Side-chain swaps in a minibinder for a Paracoccaceae tail assembly chaperone

Target, the tail assembly chaperone (possibly one domain of it): MQLNDILADAQDQDRGRDFELVDPLTGKPCGITLRIAGPDSATQHRARLALTDELAEMSDHDGRVSAADAEKARLNNLARCVLGWHILEDGKPLPFNHANVLRLLKGGQWVQAQVDAFAADRAAFKGERA

Starting binder: SEEFRRKVREVGEKAAEIAAEEDDPVEAADRLAREILDRLGDISIELMKELIELEEFNAFAEKLGMSTFEALMVFFNLRAEWRRRRRQ

This is the structural model for those sequences.
């Protein structure tokens, strides 16, 4: 293994992998595809630092973070892992932006759980990109 | 500083040792916080930023079933408790 192999892997993880959400009621793909940055990507690295800074900024004089602020920071961190998507609203493509990603994540715990699990899954980011 | 980064690496080594010995995430985090305080005298935001980049710390969190977010929240709470006690 050489340095150029390590750097190429990090760049590949930053391009991301497509992940299709699974409808928890049917157990089948629901037609929503997200492109997720890998655990060792520059995107997730920046997200972890932003999360730490956000928590520090939200904290009180002792450094306590309220449950509401912690939840906001957690959702922002998950949203930062999403690089793009294919999703419809009222039959039309929904624009990709942070506010709309948060709308999707807030739509269900099952969305949050699947995004969180995929973004942490190093094995999913090994090998050829689909 | 070079001394700070060395102490951070020592904390990482302790995280690996504690994870091997302790199955309770709360107790493991408390033990690691004590090791941090012994070496650095503070549970700082700068330290937390260094820890989340350290493979030993991320392995510590993962072994105990904690996401990076969960681990950060634990250390923010421990830091808050330590700062409160110091003022009293």
């Amino acid at each position: 293994m050489q340095l150029n192999d390590i750097l190429a892997d990090a760049q590949d993880q930053d391009r991301g992998r497509d992940f299709e959400l699974v409808d928890p009621l049917t157990g089948k793909p629901c037609g929503i595809t997200l492109r997720i940055a890998g655990p060792d990507s520059a995107t997730q690295h920046r997200a972890r630092l932003a999360l730490t800074d956000e928590l520090a900024e939200m904290s009180d004089h002792d450094g306590r973070v309220s449950a509401a602020d912690a939840e906001k920071a957690r959702l922002n961190n998950l949203a930062r892992c999403v690089l793009g998507w294919h999703i419809l609203e009222d039959g039309k493509p929904l624009p990709f932006n942070h506010a709309n990603v948060l709308r999707l994540l807030k739509g269900g715990q099952w969305v949050q759980a699947q995004v969180d699990a995929f973004a942490a899954d190093r094995a999913a980011f090994k090998g050829e990109r689909a | 500083s070079e001394e700070f980064r060395r102490k951070v690496r020592e904390v990482g080594e302790k995280a690996a040792e504690i994870a091997a010995e302790e199955d309770d995430p709360v107790e493991a985090a408390d033990r690691l916080a004590r090791e941090i305080l012994d070496r650095l005298g503070d549970i700082s935001i700068e330290l937390m930023k260094e820890l989340i980049e350290l493979e030993e710390f991320n392995a510590f969190a993962e072994k105990l079933g904690m996401s990076t977010f969960e681990a950060l929240m634990v250390f923010f709470n421990l830091r808050a408790e330590w700062r409160r006690r110091r003022r009293q």

Every structure and outcome here was predicted, and none rests on a binding measurement.

1. K49D/R87N was examined. Binder K49 had packed against target L49 and T52 and paired with D53, while binder R87 formed a salt bridge with target D62. Predicted binding was greatly diminished. No reliable pose emerged, perhaps because both swaps removed positive charges facing target carboxylates.

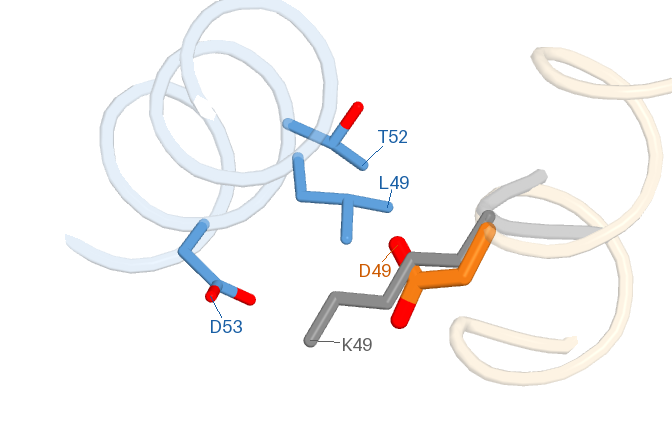
K49D, overlaid on the earlier pose, near target L49, T52 and D53, with the old side chain gray, the new one orange and target residues blue. Each close-up shows one of several predicted models, with close polar atoms joined by dashes; the discussion ignores those that don't recur across predictions.

2. In I52L/E62R, binder I52 had rested against target R48, and binder E62 had no stable contact. Following these swaps, the target was predicted to be bound about as well as by the running best, which was retained. L52 still met R48, R62 lay against the like-charged target R122, and binder E53 lost its salt bridge to R48, suggesting that this bridge was dispensable.

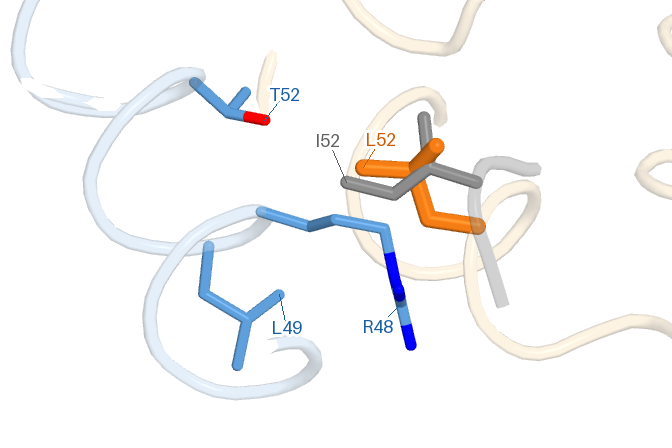
I52L beside target R48, L49 and T52.

3. K49D/I52V/F76M/R87L replaced the binder's partners for target D53 (K49), R48 (I52), L55 and A56 (F76), and D62 (R87). This variant was predicted to bind far worse. Its placement was uncertain, and the removal of the same charges as in variant 1 may have been enough to explain that.

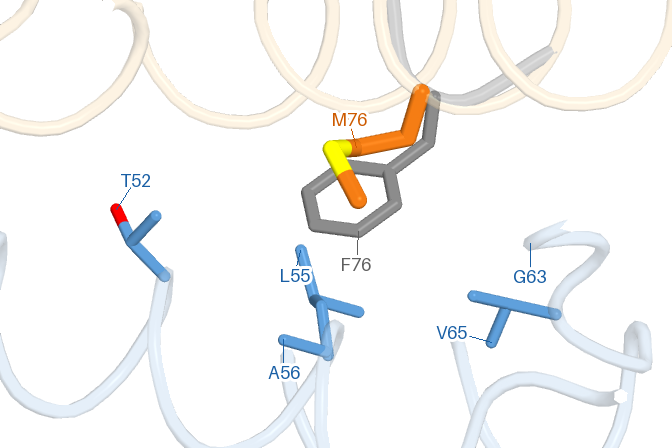
F76M, overlaid on the earlier pose, near target T52, L55, A56, G63 and V65.

4. Next came I52M/T68N/A80M/R84A. Binder I52 and T68 had touched target R48, A80 had sat against the target's D62–G63–R64 loop, and R84 had grazed D62. Computed binding was sharply reduced. Without a dependable pose, changes around R48 could not be separated from those at the loop.

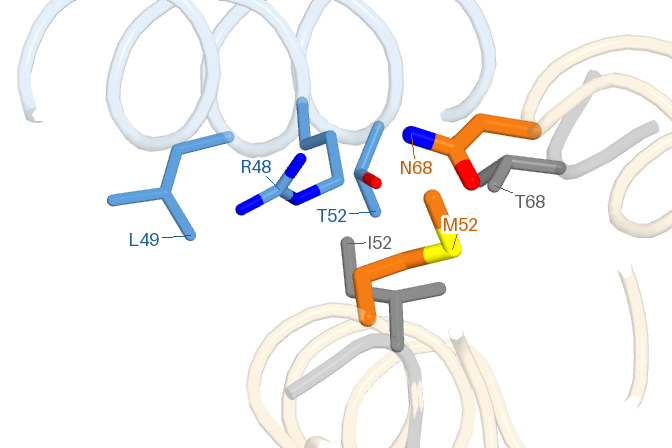
I52M and T68N near target R48, L49 and T52.

5. L72N/R79K/R84F/R87K altered binder L72, which had packed against target L51 and L55, along with R79 and R84 at the fringe of the target loop and R87, the partner of D62. The target was expected to be bound far worse than by the running best. The complex was not modelled with confidence; a polar amide facing leucines was a plausible cause.

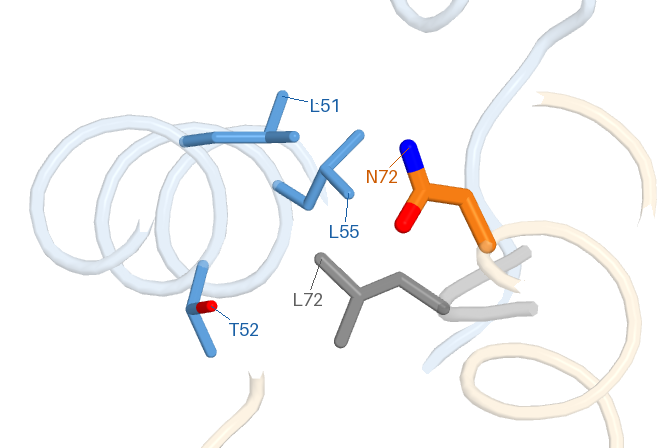
L72N, overlaid on the earlier pose, near target L51, T52 and L55.

6. In E53L/F76H/A80Y/R87Y, binder E53 had hydrogen-bonded to target H45 and paired with R48. Binder F76 had covered target L55 and A56, while A80 and R87 met the loop. The variant was expected to bind much worse. No clear pose remained, and with so much of the interface altered, no single swap could be blamed.

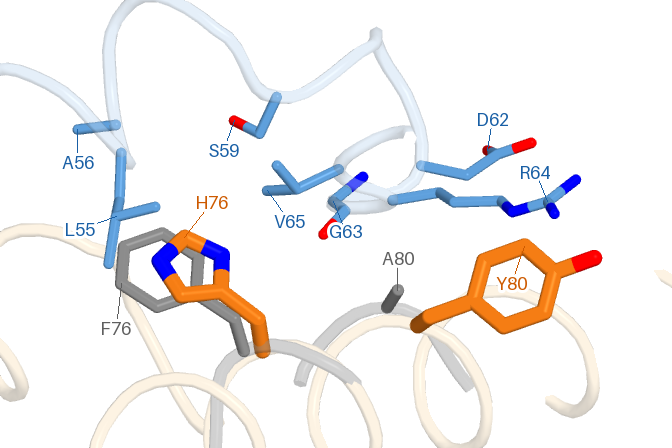
F76H and A80Y near target L55, A56, S59 and D62 through V65.

7. I45H/R83N was tested. Binder I45 had touched target A56, and binder R83 had hydrogen-bonded to the backbone of target H61 and D62. Predicted binding fell steeply. The binder found no convincing position, possibly because asparagine was too short to reach the loop or histidine suited the nonpolar contact poorly.

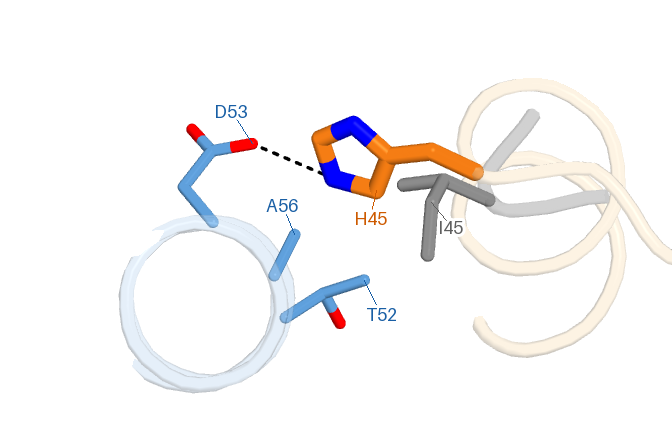
I45H near target T52, D53 and A56.

8. I52K/E53A changed neighbouring binder residues that had both contacted target R48, with E53 also reaching H45. Afterwards, modelled binding was far weaker than for the running best. The pose was unresolved. Adding a lysine beside R48 while removing a carboxylate may have made this spot too positive.

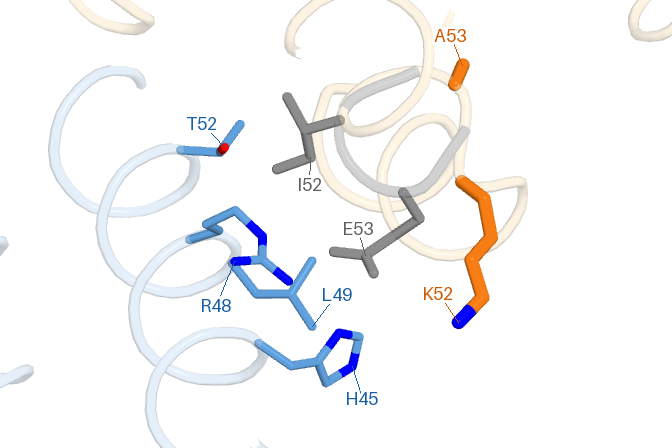
E53A and I52K, overlaid on the earlier pose, near target H45, R48, L49 and T52.

9. I52S/L72S/F76L/A80Y replaced binder side chains lying against target R48 (I52), L51 and L55 (L72), L55 and A56 (F76), and the loop (A80). This variant was predicted to bind far less well. It gave no trustworthy pose, plausibly because the serines and the smaller leucine left less nonpolar surface to cover the target helix.

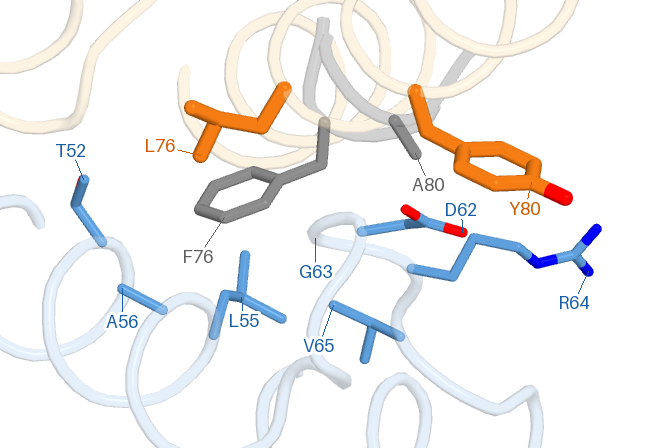
A80Y and F76L, overlaid on the earlier pose, near target T52, L55, A56 and D62 through V65.

10. A80Y/R84D was examined. Binder A80 had nestled against target D62, G63 and R64, whereas R84 only brushed D62. Computed binding was greatly diminished. No reliable complex formed in the model; tyrosine may have fitted the loop badly, or the new aspartate may have repelled D62.

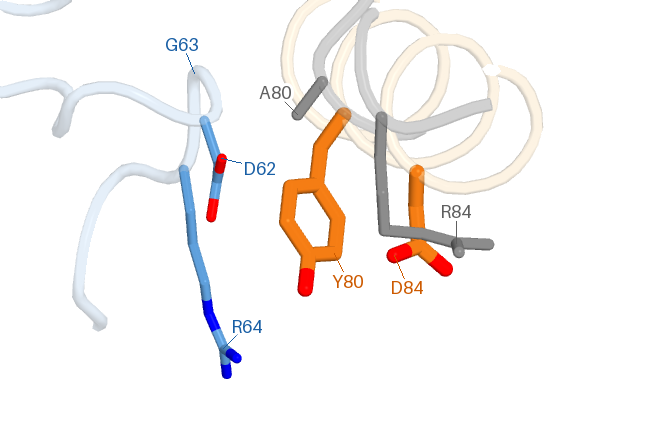
A80Y and R84D beside target D62, G63 and R64.

11. In E53L/F69L/R83K/R87P, binder E53 had engaged target H45 and R48, F69 had packed against target L51, A70 and R74, and R83 and R87 had held the loop. Following the swaps, predicted binding was weaker than for the running best. Binder L53 and I52 now touched target L49, and L69 exchanged A70 for L55. K83 scarcely reached the loop and P87 made no lasting contact, so a loosened hold there was a likely cost.

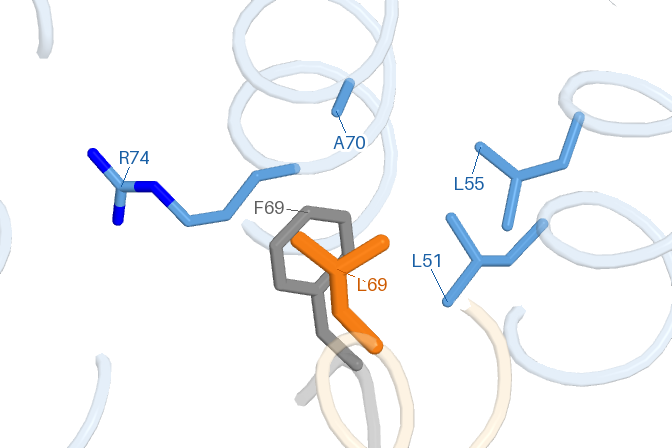
F69L among target L51, L55, A70 and R74.

12. K49Q/A80S replaced the binder lysine paired with target D53 and the alanine against the target loop. The variant was expected to bind far worse. Its pose was uncertain despite the modest size changes, which hinted that the charge at 49, the nonpolar methyl at 80, or both mattered.

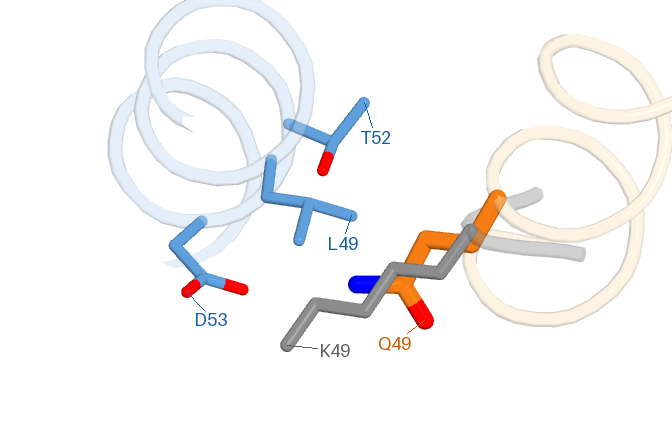
K49Q near target L49, T52 and D53.

13. Next came I52V/E53L. Binder I52 had leaned on target R48, and E53 had made polar contacts with target H45 and R48. Predicted binding was greatly enhanced, and this became the running best. V52 still met R48, while L53 packed against target H45 and L49. Binder K49 added packing against target D53, and binder E62 gained a salt bridge with target R122. Leucine may have suited the H45–L49 surface better than a glutamate, which is costly to strip of water. Neither swap was tested alone, however, and each had appeared in poorer variants alongside other changes.

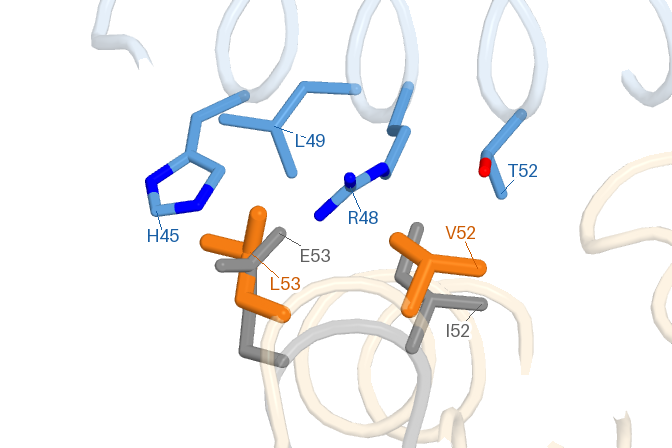
E53L and I52V beside target H45, R48, L49 and T52.

14. In I45M/F76Y, binder I45 had touched target A56, and F76 had packed against target T52, L55 and A56. The target was then expected to be bound much worse than by the running best. M45 kept its contact, while Y76 packed against L55 and V65 and hydrogen-bonded to the A56 backbone. Binder V52 gained a backbone hydrogen bond with target R48, but K49 lost its packing on target D53, and binder E55 approached the like-charged target D40. Accommodating the hydroxyl may have shifted the binder, though the contacts did not clearly explain so large a loss.

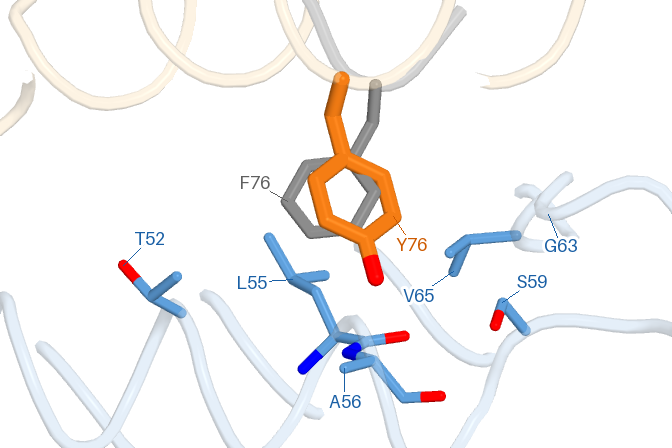
F76Y near target T52, L55, A56, S59, G63 and V65.

15. A16V/I36A/A61M/T68V changed binder T68, which had lain against target R48, and three positions with no stable target contact. This variant was predicted to bind better, and it became the running best. V68 kept the contact, and V16, A36 and M61 stayed off the target. Target R48 gained hydrogen bonds with binder N58 and, through a backbone contact, V52, while binder R83 now packed against target D62. Valine may have suited the aliphatic stem of R48, or the other swaps may have adjusted the binder's helices.

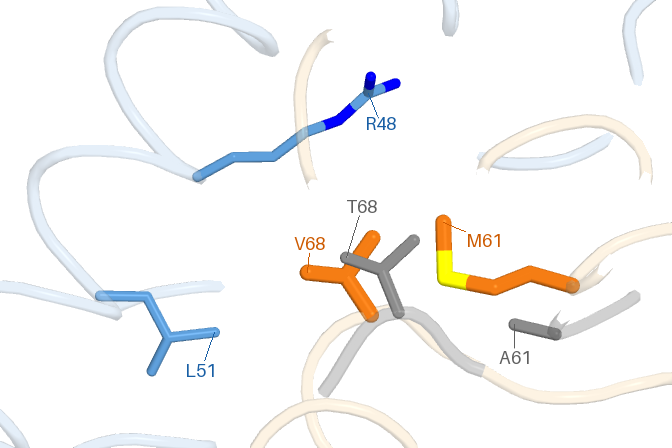
T68V and A61M with target R48 and L51.

16. E62A/K63R was tested. Binder E62 had paired with target R122, and K63 had no persistent contact. Computed binding was essentially unaffected, and the running best stood. Neither new residue engaged the target, and binder R83 lost its packing and hydrogen bond with target D62. The R122 bridge therefore seemed optional.

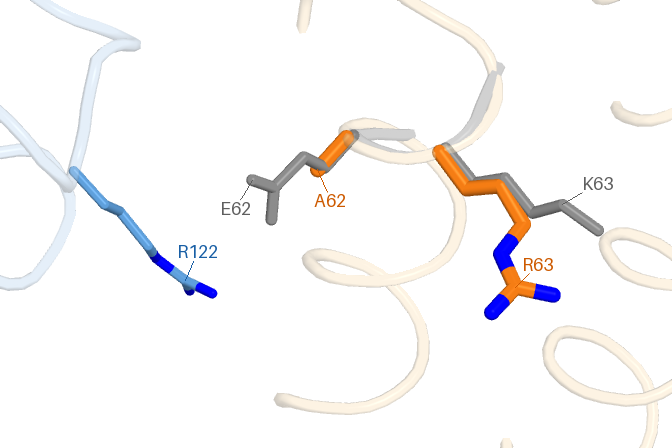
E62A and K63R with target R122.

17. In M48E/L53A/L72Q/R83K, binder M48 had grazed target T52, L53 had covered target H45 and L49, L72 had met target L51, T52 and L55, and R83 had held the loop. Following these swaps, predicted binding was far worse than for the running best. No pose was credible. As in variants 5 and 9, a polar residue at 72 may have disrupted hydrophobic packing, here compounded by the shortened side chain at 53.

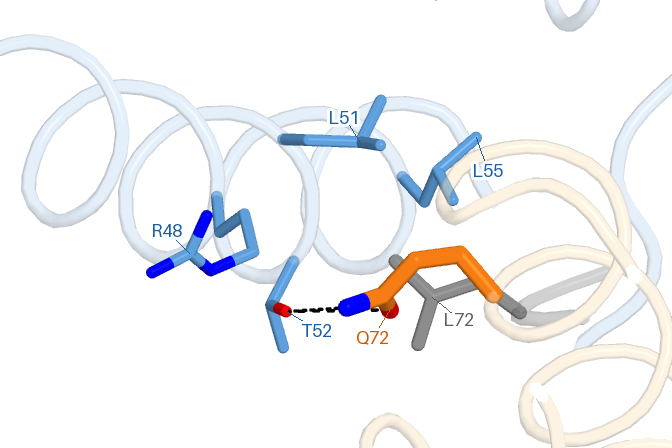
L72Q near target R48, L51, T52 and L55.

18. E62R/A80R/R83Y/R84D replaced the binder's partners for target R122 (E62), G63 and R64 (A80), and H61 and D62 (R83), plus R84, which lay near target R64. The variant was predicted to bind worse. R80 still fitted against the loop, but Y83 lost contact. Binder R62, R80 and D84 faced like charges on target R122, R64 and D62, respectively. Binder E55 gained a salt bridge with R122, apparently too little to offset the changes at the loop.

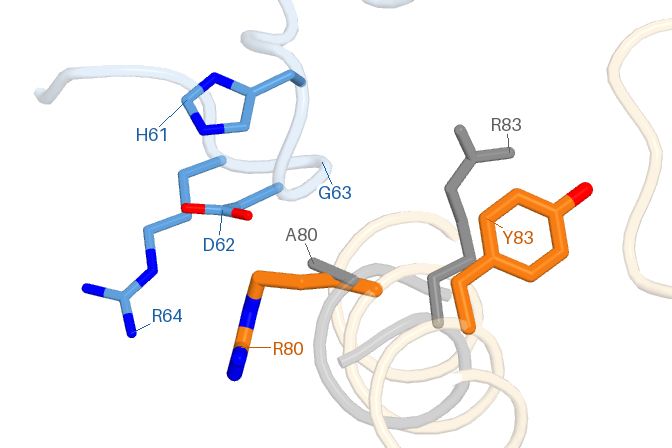
A80R and R83Y beside target H61, D62, G63 and R64.

The best design overall was variant 15, which carried A16V/I36A/I52V/E53L/A61M/T68V. It had a confidently modelled interface and was predicted to bind far better than the start.

Final binder: SEEFRRKVREVGEKAVEIAAEEDDPVEAADRLAREALDRLGDISIELMKELVLLEEFNAFMEKLGMSVFEALMVFFNLRAEWRRRRRQ

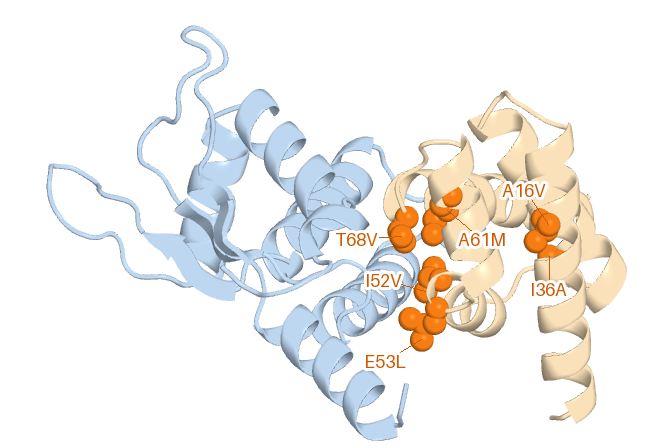
The final complex, with the target pale blue, the binder pale orange and side chains that differ from the start shown as orange spheres.

The predictions favored a nonpolar binder face against the target's H45–A56 helical stretch: L53 on target H45 and L49, V52 and V68 against R48, I45 on A56, and F69, L72, M73 and F76 over the patch around L51, L55 and A70. Around that face, they favored positive K49 opposite target D53, a hydrogen bond from N58 to R48, small nonpolar A80 against the loop, and long, positive R83 and R87 reaching the loop backbone and D62. Salt bridges to target R48 and R122 appeared unnecessary.

The predictions disfavored variants with polar residues at binder position 72, replacements for F76 or A80, loss of charge at 49 or 87, loss of arginine at 83, or added like charges facing the loop. Because every variant combined swaps, these preferences remained inferences for any single position.